Scientist: The target is a bacterial DUF1844 domain-containing protein, and the site combines a helical surface with a neighbouring loop. The binder is a nanobody.

Target: MVEEKMSQSEMQFIQFVSMLSNSAMQHLGKFINPVTGKIEKSLEAAKATIDLLAMFKEKTKNNLTRREEETLNNSLANLQLNYADEAKREEEKPKGETKKSP

Starting nanobody: QVQLVESGGGLVQAGGSLRLSCAASGRTSSIYTIGWFRQAPGKEREIVGAIDLQGGFLYYADSVRGRVTISRDYAQNTVYLQMNSLKPEDTAVYYCAASTNLLFYLVSSPSNYDYWGQGTQVTVSS

How do they meet?

Colleague: Every structure and binding outcome here is computed, not measured. With each chain numbered sequentially, the nanobody's CDR2 lies against target loop residues F31 to P34, and its L58 forms a backbone-to-backbone hydrogen bond with target I32. CDR3 residues 102 to 105 rest mainly on the helices.

Scientist: Is L102D, in CDR3, bad news for binding?

Colleague: No, the prediction is neutral. Aspartate keeps the backbone hydrogen bond to target S18 but loses leucine's packing against I14 and Q15. Other contacts fade too, while binder Y105 gains contacts with target S18 and N22, perhaps compensating. The starting design remains the current lead.

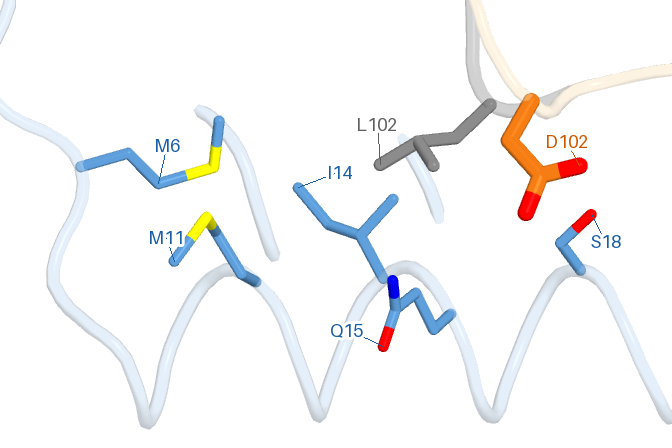
L102D, old side chain gray and new orange, with target M6, M11, I14, Q15 and S18 in blue. These views use one predicted model apiece and draw its polar contacts as dashes; the text goes by what most predictions agree on, which may be fewer bonds.

Scientist: Is Y59F, in CDR2, a gain or a loss?

Colleague: A wash, as modelled, so it is left out. Either ring rests against target F31, suggesting the hydroxyl adds little.

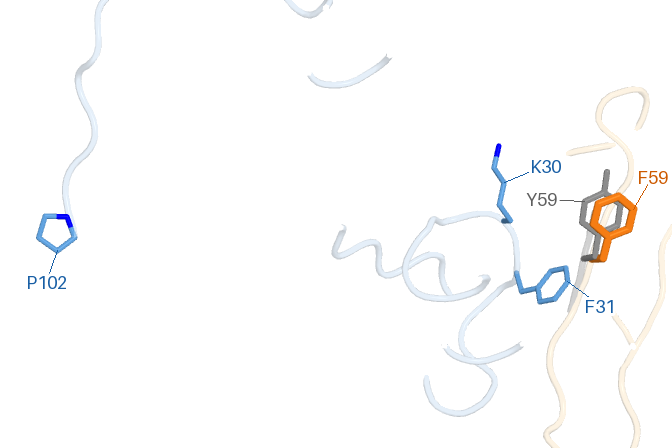
Y59F with target K30 and F31.

Scientist: How does G55I/L58I, in CDR2, affect the bound state?

Colleague: It is predicted to destabilise it, and is dropped. Originally G55 grazes target P34 and L58 lies against target I32. The variant cannot be placed reliably, and this step cannot separate the two changes.

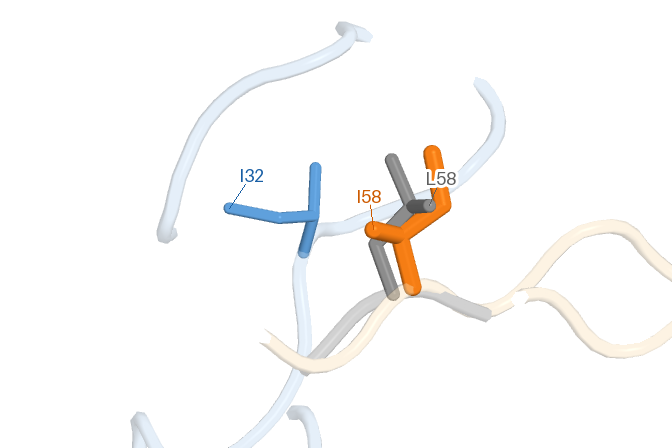
L58I with target I32.

Scientist: Does Q54R, in CDR2, spell trouble?

Colleague: No, predicted binding holds level. Glutamine and arginine both merely brush target Q15, so the added charge apparently finds no partner. Glutamine stays.

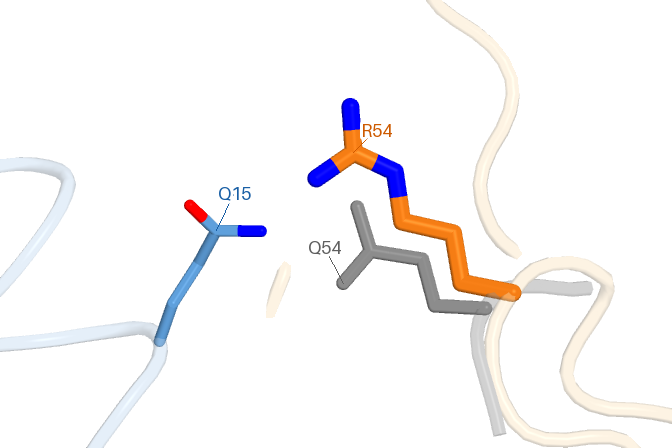
Q54R with target Q15.

Scientist: Would you call L102I a gain or a loss?

Colleague: Neither, by the prediction, so leucine stays. Isoleucine retains the packing on target Q15 and the backbone bond to S18, losing I14 at no evident cost.

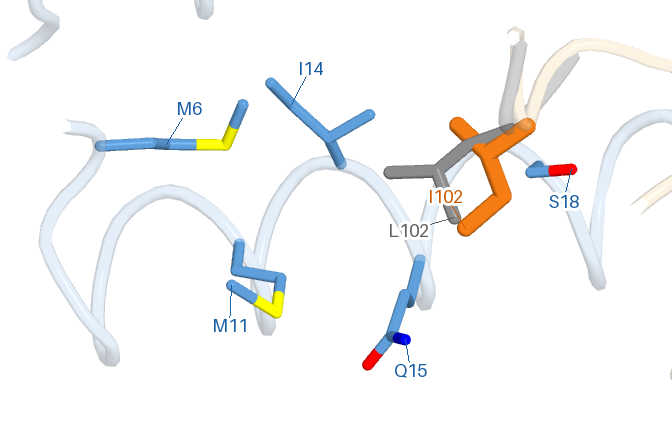
L102I with target I14, Q15 and S18.

Scientist: What does G55I alone do to the bound state?

Colleague: The modelled complex is destabilised, and the change is discarded. Glycine's light touch on target P34 gives way to an uncertain placement. A branched, greasy side chain may fit poorly here, which could also account for the paired result.

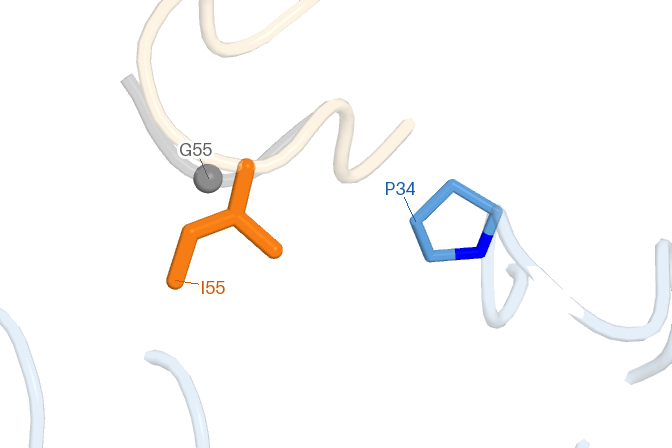
G55I with target P34.

Scientist: Frankly, is G56Y/F104M, across CDR2 and CDR3, bad news?

Colleague: Yes, predicted binding suffers, so neither is kept. In the current lead, G56 skims target P34 while F104 presses against target N22 and F31. The variant has no dependable arrangement; crowding at 56, losing the ring at 104, or both could be responsible.

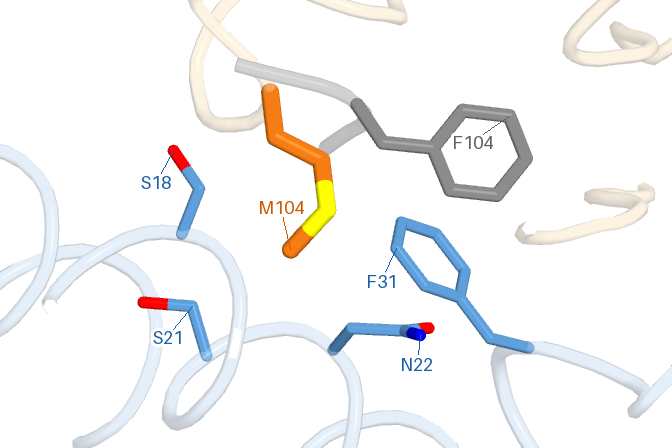
F104M with target S18, S21, N22 and F31.

Scientist: In your view, does binding gain or lose with Y105I, in CDR3?

Colleague: It is predicted to gain, and this becomes the current lead. Isoleucine keeps tyrosine's contacts with target S75 and N78 and adds S21, M25 and F31. The compact hydrophobic side chain seems to nestle better between the helices and loop.

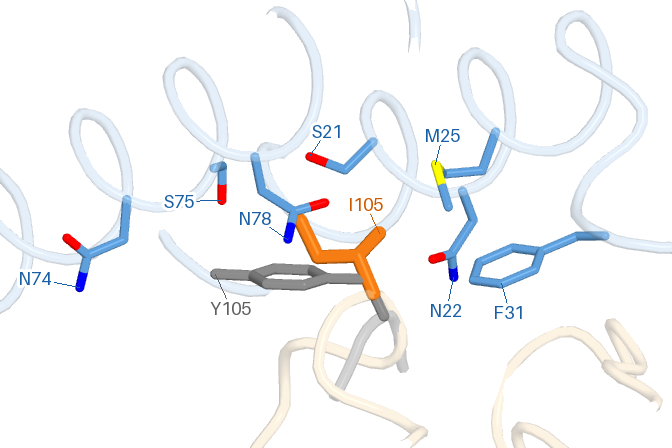
Y105I with target S21, M25, F31, S75 and N78.

Scientist: How would you characterise the impact of I105H?

Colleague: The computed bound state is less stable, so isoleucine stays. Histidine holds on to target M25, F31 and N78 but loses S21 and S75. Like tyrosine, it is a flat ring with polar atoms, probably a poorer match for this partly greasy spot.

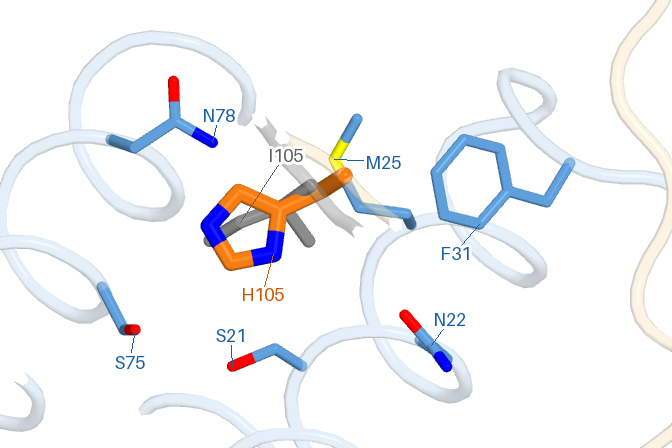
I105H with target S21, M25, F31, S75 and N78.

Scientist: Is F104E bad news for binding?

Colleague: Yes, predicted binding falls sharply, and phenylalanine is retained. Its ring lies against target N22 and F31, whereas the glutamate variant has no trustworthy placement. The likely cost is replacing aromatic packing with a charge beside a hydrophobic ring.

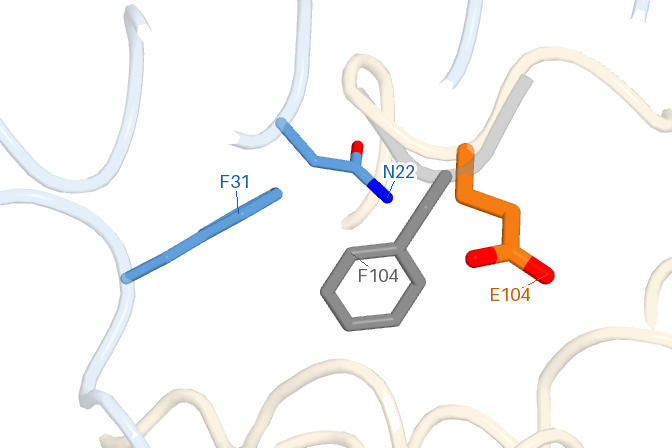
F104E with target N22 and F31.

Scientist: Does F57M, in CDR2, count as a gain or a loss?

Colleague: Seemingly neither in the prediction, so it is set aside. Phenylalanine touches target N22, Q26, F31 and P34; methionine keeps only Q26 and F31. That hydrophobic cover may be enough.

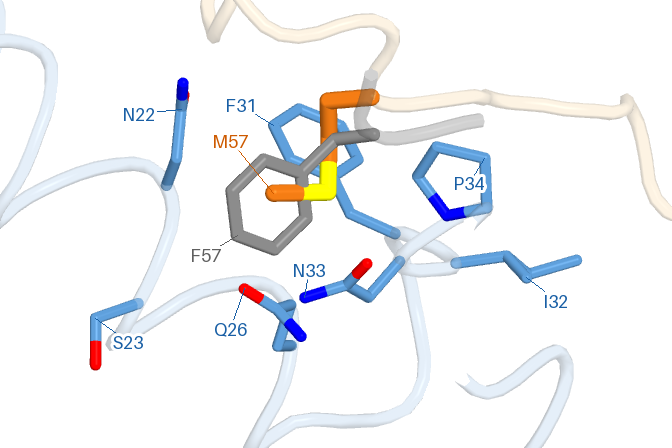
F57M with target N22, Q26, F31 and P34.

Scientist: How does the bound state respond to L102M?

Colleague: It is predicted to be stabilised, and M102 joins the current lead. Like leucine, methionine packs against target I14 and Q15 and bonds through its backbone to S18. The contacts therefore do not explain the gain.

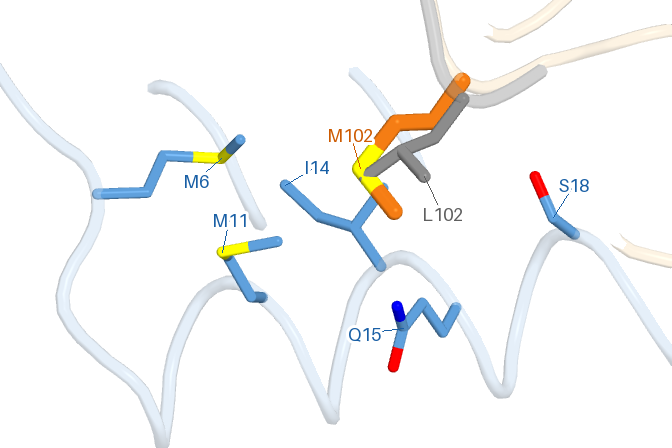
L102M with target I14, Q15 and S18.

Scientist: Does Y59P spell trouble for binding?

Colleague: Yes, a large loss is predicted, so tyrosine stays. Its ring leans on target F31, while the proline variant cannot be positioned with confidence. Proline removes the aromatic ring that phenylalanine preserves, and may distort the backbone beside binder L58's bond to target I32.

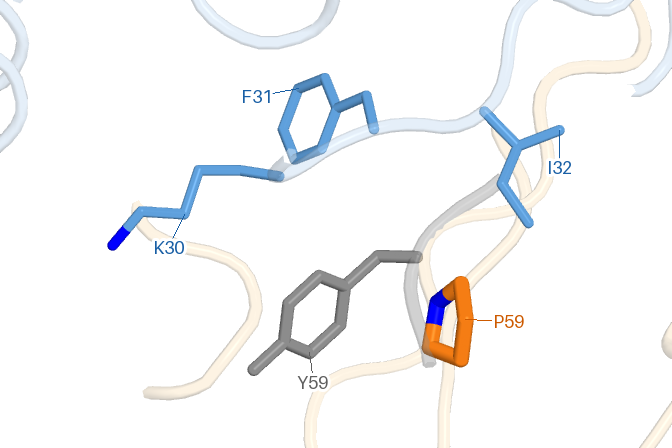
Y59P laid onto the earlier design's pose, with target K30, F31 and I32.

Scientist: Is G55E a gain or a loss?

Colleague: A predicted gain, and it is carried forward. Where glycine only grazes target P34, glutamate packs against M19 and hydrogen-bonds to N22. So there is room for a side chain, and glutamate's flexible stem and polar tip plausibly offer a fit that isoleucine cannot.

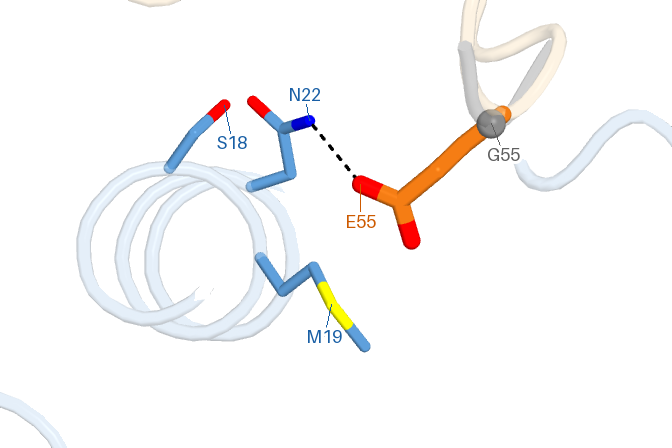
G55E with target S18, M19 and N22.

Scientist: What is the impact of F57Y/L106F, in CDR2 and CDR3?

Colleague: The modelled bound state is stabilised, and both enter the current lead. Y57 keeps phenylalanine's contacts, by now target N22, Q26, F31, N33 and P34. L106 hardly reaches target N78, whereas the larger F106 rests on N74 and N78. Binder L103 also picks up target V17. The added packing may help, but neither change is isolated.

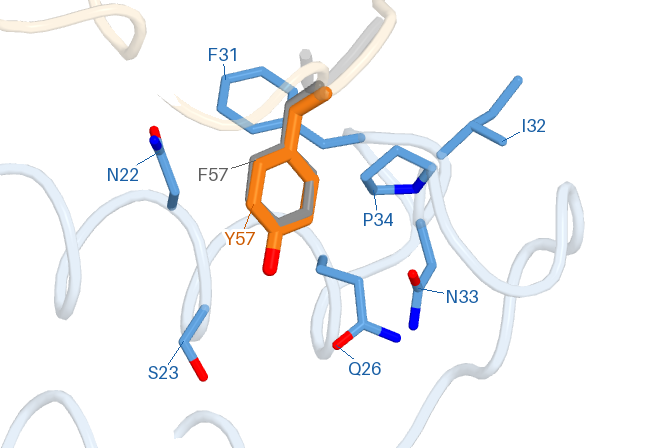
F57Y with target N22, Q26, F31, N33 and P34.

Scientist: Is S109K, in CDR3, bad news?

Colleague: No, expected binding is about the same, and serine stays. Neither residue makes lasting contact with the target, which probably explains the indifference.

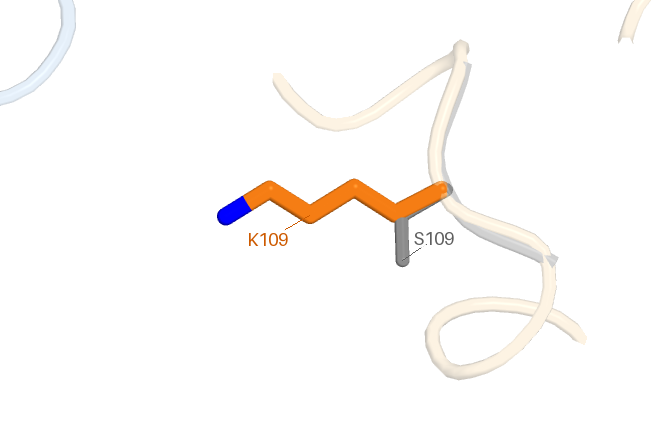
S109K, with no target residue close enough to draw.

Scientist: Which design comes out best overall?

Colleague: The one carrying G55E/F57Y/L102M/Y105I/L106F. It is predicted to bind far better than the start, with a confidently modelled interface.

Final nanobody: QVQLVESGGGLVQAGGSLRLSCAASGRTSSIYTIGWFRQAPGKEREIVGAIDLQEGYLYYADSVRGRVTISRDYAQNTVYLQMNSLKPEDTAVYYCAASTNMLFIFVSSPSNYDYWGQGTQVTVSS

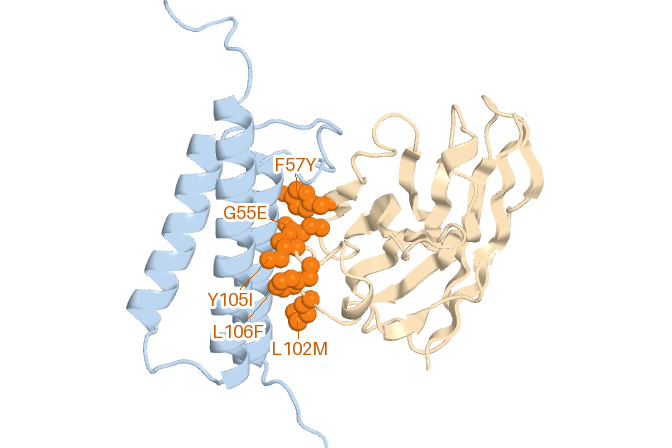
The final complex, target pale blue and binder pale orange, with side chains that differ from the start as orange spheres.

Scientist: What does this target want from a binder?

Colleague: The predictions favor hydrophobic cover around target F31: aromatic rings at binder 59 and 104, a ring or methionine at 57, and compact isoleucine at 105, which also reaches target M25 and L79. Target I32 is held by the backbone of binder L58 and by framework Y60.

Along the helices, they favor binder glutamate at 55 to pair with target N22, and methionine at the otherwise tolerant 102. Binder L103 and F106 extend the packing, though F106 is supported only together with Y57.

They argue against proline at 59, glutamate at 104, isoleucine at 55, polar rings at 105 and the G56Y/F104M pair. Positive charge at the peripheral positions 54 and 109 brings no predicted benefit.